# Reading a minibinder's interface with the peroxide operon regulator

The surface this minibinder covers on its target, a bacterial peroxide operon regulator, combines a helical face with neighbouring strands and loops. Every structure and binding effect described here is computed, not measured.

Target sequence: MAISKYSRQRELIYKTVIENKVHPTAEFVYNYLKKDNPQLSLGTVYRNLQQLSDNGEINRLSIPNQPDRFDGVIEEHYHAVCEKCVTIYDIHINEMFDIDSLVAEKTGLDITGHEIIFKTICPMCKN

Starting binder, 78 residues: GPKVAEDPDEVYYVFLKRDGKYFLYAFDKKDDKALSEEEITLKQAKSVSLMLLKRGFEVYMSKNLQKELGIDVSKYQQ

Each step changes two binder residues in the reference, the best design so far, and is judged against it.

## 1. D32M and K67L

Does binding get better or worse with D32M and K67L?

Result: Worse, the prediction says. In the reference, binder loop residue D32 hydrogen bonds with target S41 and T44 and forms a salt bridge with target R47, while binder K67, in helix 2, has no lasting contact. The variant cannot be placed reliably on the target. Losing the carboxylate is a plausible cause, though the paired changes cannot be separated.

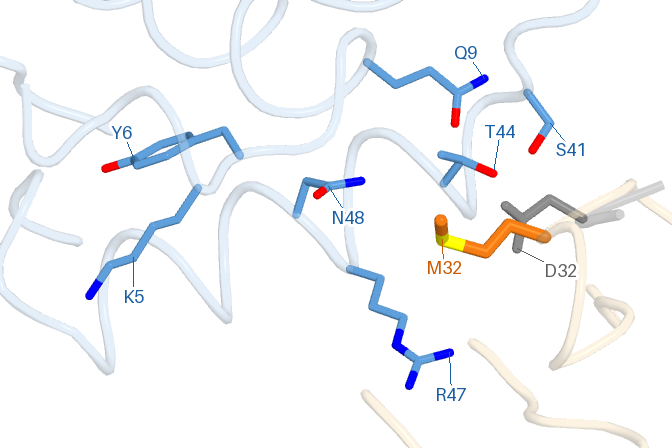
D32M near target S41, T44 and R47, with the old side chain in gray, the new one in orange and target residues in blue. These views use one predicted model apiece and draw its polar contacts as dashes; the description keeps to bonds found in a majority of the models.

## 2. Y12V and K29R

What is the verdict on Y12V with K29R?

Result: Predicted to be detrimental. Binder Y12, on strand 1, lies against target G43 and R47 and hydrogen bonds to the G43 backbone. Binder loop residue K29 only grazes target R47. No dependable binding mode emerges, perhaps because valine has neither the reach nor the hydroxyl of tyrosine.

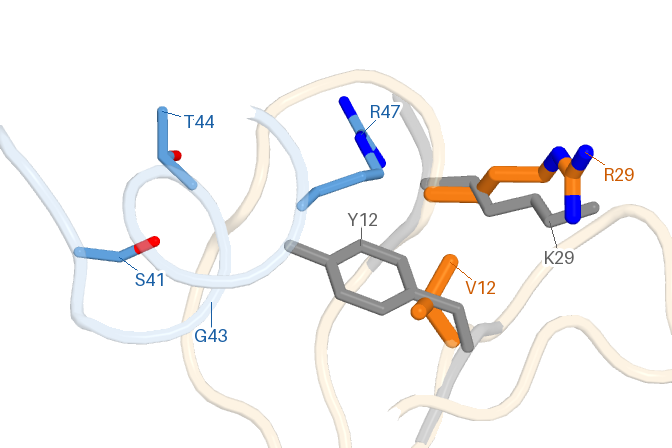
Y12V and K29R laid onto the earlier design's pose, near target G43, T44 and R47.

## 3. V14I and A34P

Do V14I and A34P make the binder stick better?

Result: Yes, predicted binding improves. On binder strand 1, I14 rests against target Y46 as valine did, and its extra carbon may fit the ring more snugly. Binder P34 brushes target S41, where alanine had no steady contact, and may stiffen its loop. Either could account for the gain, and both are carried into the new reference.

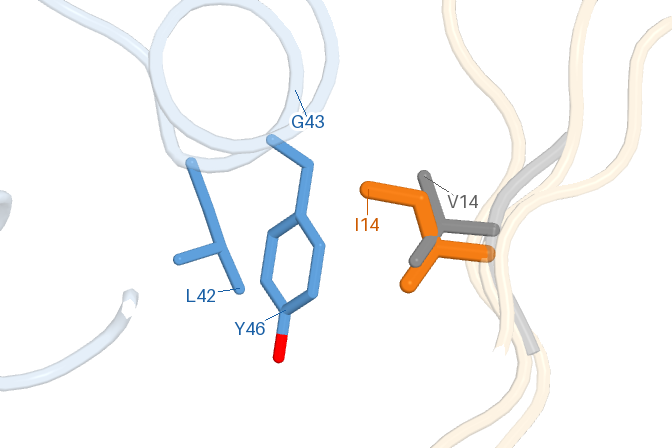
V14I beside target L42, G43 and Y46.

## 4. D31E and E58D

Are D31E and E58D gain-of-affinity changes?

Result: No, predicted affinity falls sharply. In the reference's loops, D31 skims target K5 and E58 forms a salt bridge with target R47. Both changes preserve charge, yet the variant finds no convincing pose. The shorter aspartate might not reach the arginine, but the contacts do not explain so large a loss.

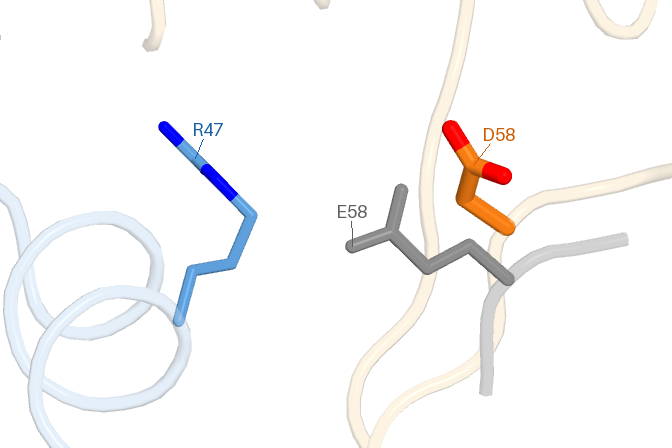
E58D beside target R47.

## 5. K63N and N64I

Is binding better or worse with K63N and N64I?

Result: Much worse, most likely. In binder helix 2, K63 leans on target R60 and S62 and makes a backbone hydrogen bond with target D68. Binder N64 hydrogen bonds to the backbone of target I63 and Q66. The variant's placement is uncertain. Asparagine offers less packing surface than lysine, and isoleucine's side chain cannot hydrogen bond, so both changes may hurt.

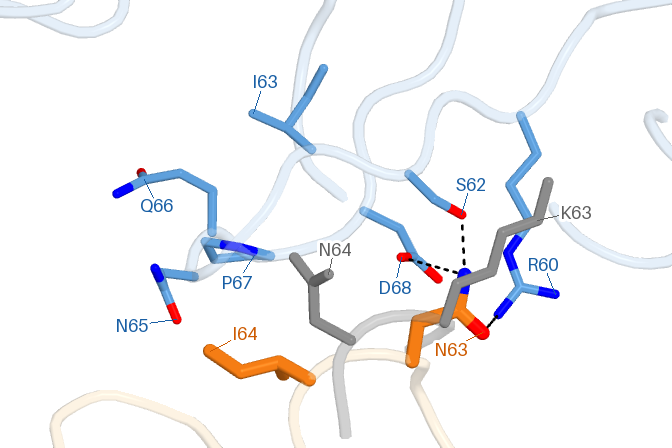
K63N and N64I near target R60, S62, I63, Q66 and D68.

## 6. M61H and N64L

What is the verdict on M61H with N64L?

Result: Strongly detrimental in the prediction, with no trustworthy complex. Binder M61, on strand 4, makes a backbone hydrogen bond with target R60, which histidine could in principle keep. Leucine at binder position 64 is close to asparagine in size but lacks the amide that engages the backbone of target I63 and Q66, a possible reason for the loss.

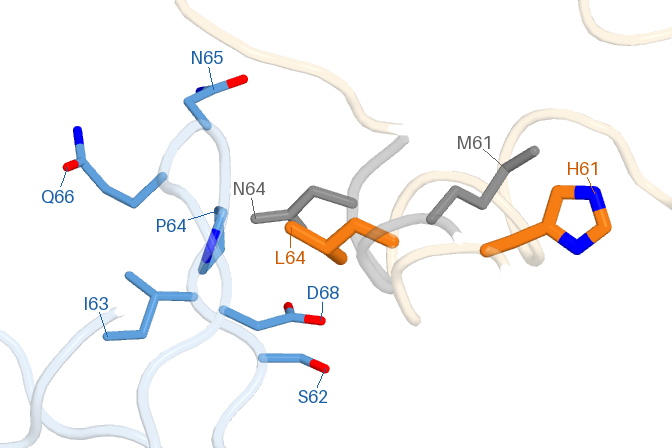
N64L and M61H near target I63, P64, Q66 and D68.

## 7. L16V and E58R

Does the binder hold on better with L16V and E58R?

Result: No, it is expected to bind far worse, and its pose is unresolved. Binder L16, on strand 1, sits against target Y46, and valine may be too short to do so. Arginine at binder position 58 replaces the salt bridge to target R47 with a like charge, which could repel it.

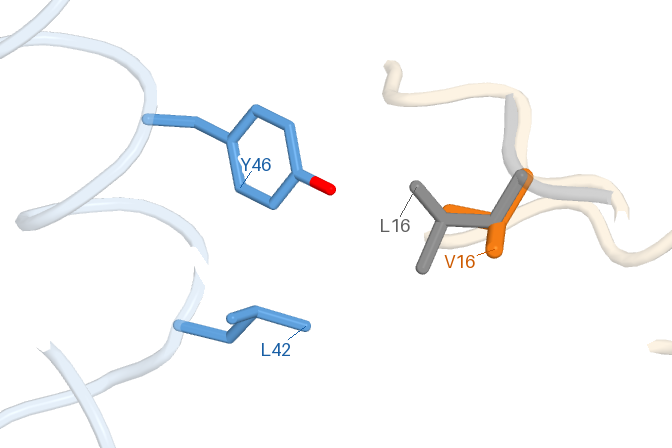
L16V laid onto the earlier design's pose, near target L42 and Y46.

## 8. S62E and K63L

Do S62E and K63L raise affinity?

Result: Yes, predicted affinity rises greatly. Binder loop residue S62 hardly meets the target, whereas E62 lies against target P67 and D68, despite sharing the latter's negative charge. Binder L63 keeps lysine's contacts with target R60, S62 and D68, and may benefit from having no positive charge beside that arginine.

Elsewhere, binder R18 gains a hydrogen bond to target Y46 and packing against target P67, while binder Y60 trades contact with target R47 for Y46. The pair seems to seat the interface better, and both changes enter the reference.

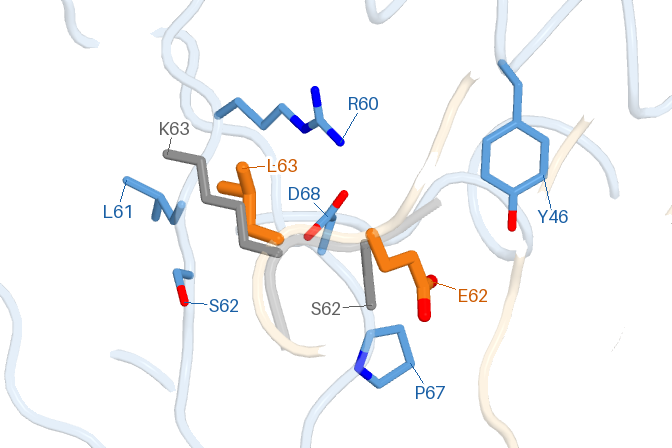
K63L and S62E near target R60, S62, P67 and D68.

## 9. Y12D and R18M

Do Y12D and R18M leave binding better or worse?

Result: Worse, most likely. On binder strand 1, D12 forms a salt bridge with target R47 but gives up tyrosine's hold on target G43. Binder M18 nestles against target E27, Y30 and L42, losing arginine's salt bridge to E27 and its contacts with target Y46 and P67. The binder shifts, and its D32 lets go of target S41 and T44. The new contacts apparently fail to repay these losses.

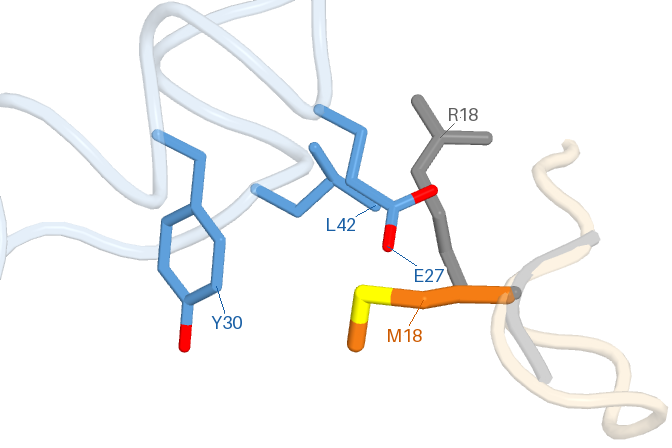
R18M near target E27, Y30 and L42, with the old binder laid onto the new pose.

## 10. K29W and E58W

What is the verdict on K29W with E58W?

Result: Predicted to be about neutral, so the reference stays. Binder W29 presses against target R47, which lysine only grazed. Binder W58 exchanges the salt bridge for packing against target R47 and Q50. Aromatic rings pair well with arginine and may compensate here, so the salt bridge appears replaceable.

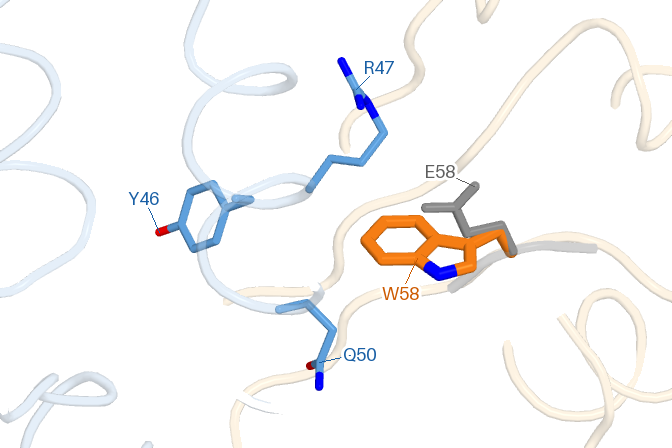
E58W beside target Y46, R47 and Q50.

## 11. E62K and L63T

Do E62K and L63T help the binder stick?

Result: No, modelled binding is much worse, with no reliable pose. Lysine at binder position 62 might seem a natural partner for target D68, but it could also clash in charge with nearby target R60. Threonine at binder position 63 offers less nonpolar surface to target R60 and S62 than leucine. Either change could be responsible.

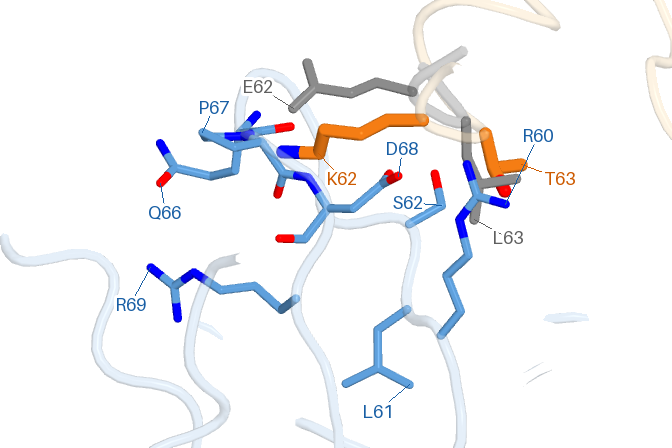
E62K and L63T laid onto the earlier design's pose, near target R60, S62, P67 and D68.

## 12. E62S and N64Y

Is E62S with N64Y a gain-of-affinity pair?

Result: No, predicted affinity drops. Back to serine, binder position 62 only skims the target, and binder R18 loses its contacts with target Y46 and P67. Binder Y64 reaches target P64 and N65, hydrogen bonding to the latter, but forfeits asparagine's bonds to target S62, I63 and Q66. This suggests that E62 helps support R18, although N64Y clouds the comparison.

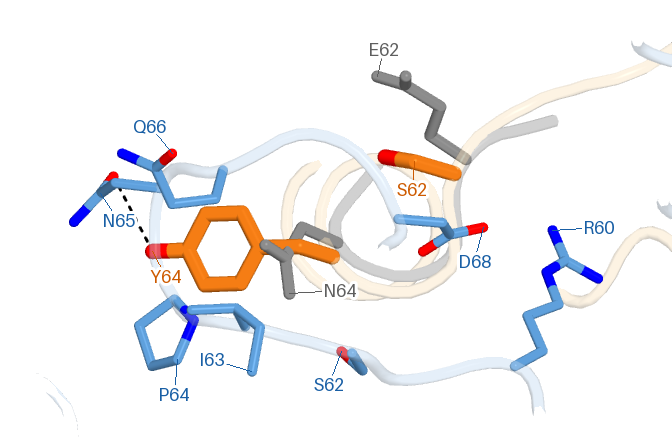
N64Y and E62S near target S62, P64, N65, Q66 and D68.

## 13. L16F and E62D

Does binding get better or worse with L16F and E62D?

Result: Far worse, by prediction. Binder F16 keeps contact with target Y46 and adds L42. Binder D62 stays against target P67 and D68 and gains a hydrogen bond to target Y46. However, binder R18 loses target Y46 and P67, and binder Y60 also leaves Y46. A bulkier ring or a shorter acid may disturb the arrangement around this target tyrosine.

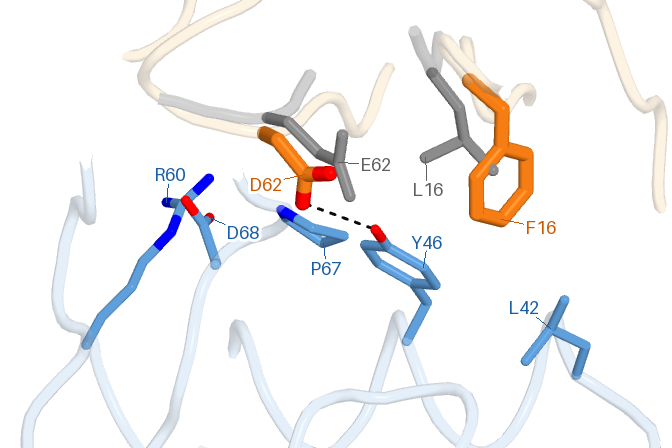
E62D and L16F near target L42, Y46, P67 and D68.

## 14. E58R and M61N

What is the verdict on E58R with M61N?

Result: Predicted to be highly detrimental, with no credible placement. As in step 7, a binder arginine replaces the acid facing target R47, so repulsion is again a suspect. Binder M61 bonds to target R60 through the backbone, so any harm from asparagine may be indirect, perhaps through weakening strand 4.

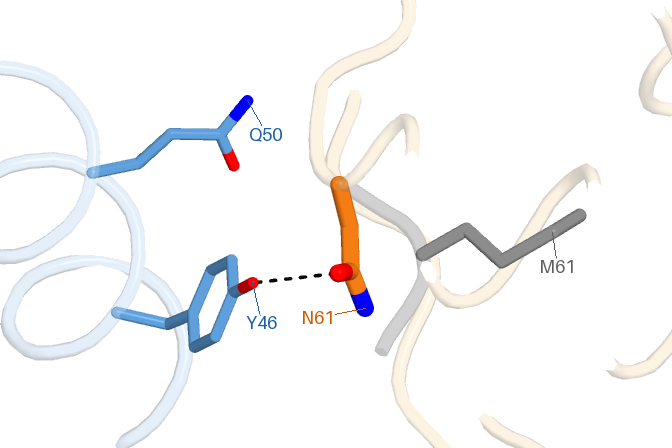
M61N near target Y46 and Q50.

## 15. I14F and D32Y

Does the binder stick better with I14F and D32Y?

Result: No, computed binding is far worse. Binder F14 spreads over target L42, G43 and Y46, while binder Y12 loses target G43 and binder L16 loses target Y46, which suggests crowding. Binder Y32 touches target Y6 and hydrogen bonds to target R47, but aspartate's salt bridge and its bonds to target S41 and T44 are gone.

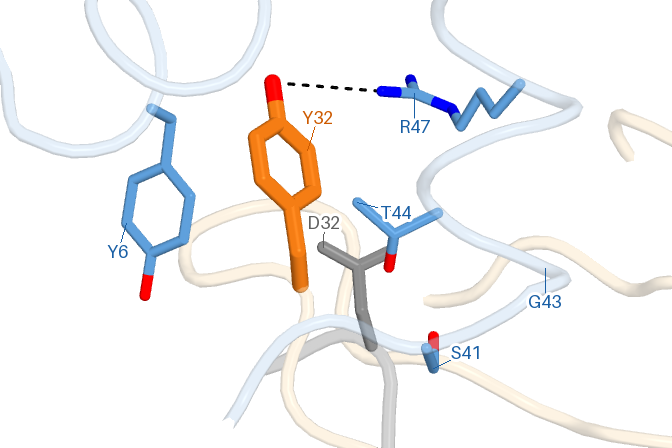
D32Y near target Y6, S41, T44 and R47.

## 16. Y60Q and K67N

Are Y60Q and K67N gain-of-affinity changes?

Result: No, expected affinity is much lower. Binder Y60, on strand 4, lies against target Y46, Q50 and R60 and hydrogen bonds to target D68, whereas glutamine makes only glancing contact. In this reference, binder K67 hydrogen bonds to target S62 and forms a salt bridge with target E115, and asparagine keeps neither. Probably as a consequence, the binder shifts, its Y12 losing target G43 and its R18 losing the bond to target Y46.

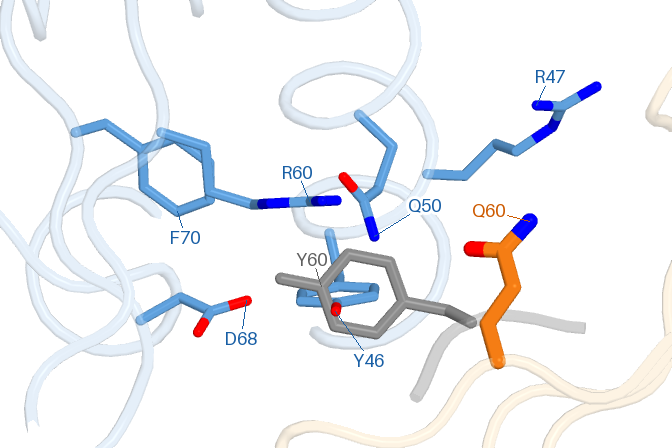
Y60Q near target Y46, Q50, R60 and D68.

## 17. E62Q and N64H

Is binding better or worse with E62Q and N64H?

Result: Much worse, most likely, and the pose is unsettled. Glutamine at binder position 62 removes the like charge beside target D68, yet the pair brings no benefit. Histidine at binder position 64 may be unable to reproduce asparagine's hydrogen bonds to target S62, I63 and Q66. The two effects cannot be told apart.

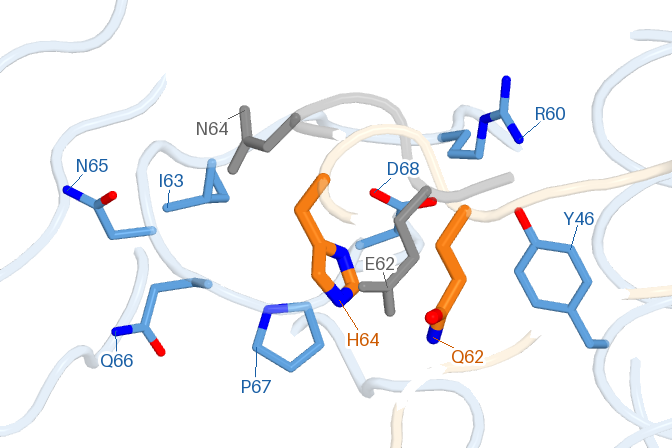
N64H and E62Q near target I63, Q66, P67 and D68.

## The best design

The design from step 8 is the best overall, carrying V14I, A34P, S62E and K63L. It is predicted to bind far better than the start, with a confidently modelled interface.

Final binder: GPKVAEDPDEVYYIFLKRDGKYFLYAFDKKDDKPLSEEEITLKQAKSVSLMLLKRGFEVYMELNLQKELGIDVSKYQQ

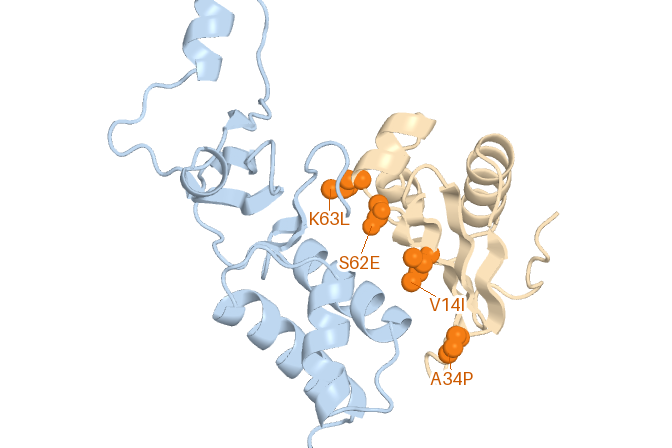
The whole final complex, with the target in pale blue, the binder in pale orange and side chains that differ from the start as orange spheres.

## What this target wants

Because changes come in pairs, each single-position preference is an inference. On the target's helical face, the predictions favor medium-sized aliphatic side chains, binder I14 and L16, against target Y46. Around them, binder Y12 covers target G43, R18 links target E27, Y46 and P67, and Y60 spans target Y46, Q50 and R60. Binder D32 supplies a small acid for target T44 and R47. Binder E58 also pairs with that arginine, though tryptophan is tolerated there alongside K29W.

Along the target's strand and loops, the predictions favor keeping binder M61 and placing glutamate at 62 with leucine at 63. They also favor the amide of binder N64 for the target's loop backbone, and the positive charge of binder K67 for target E115.

They disfavor pairs that put phenylalanine at binder position 14 or 16, arginine or aspartate at 58, or replacements at 12, 32, 60 or 64. Added contacts and seemingly better charge matches deserve caution when they cost the existing network around target Y46.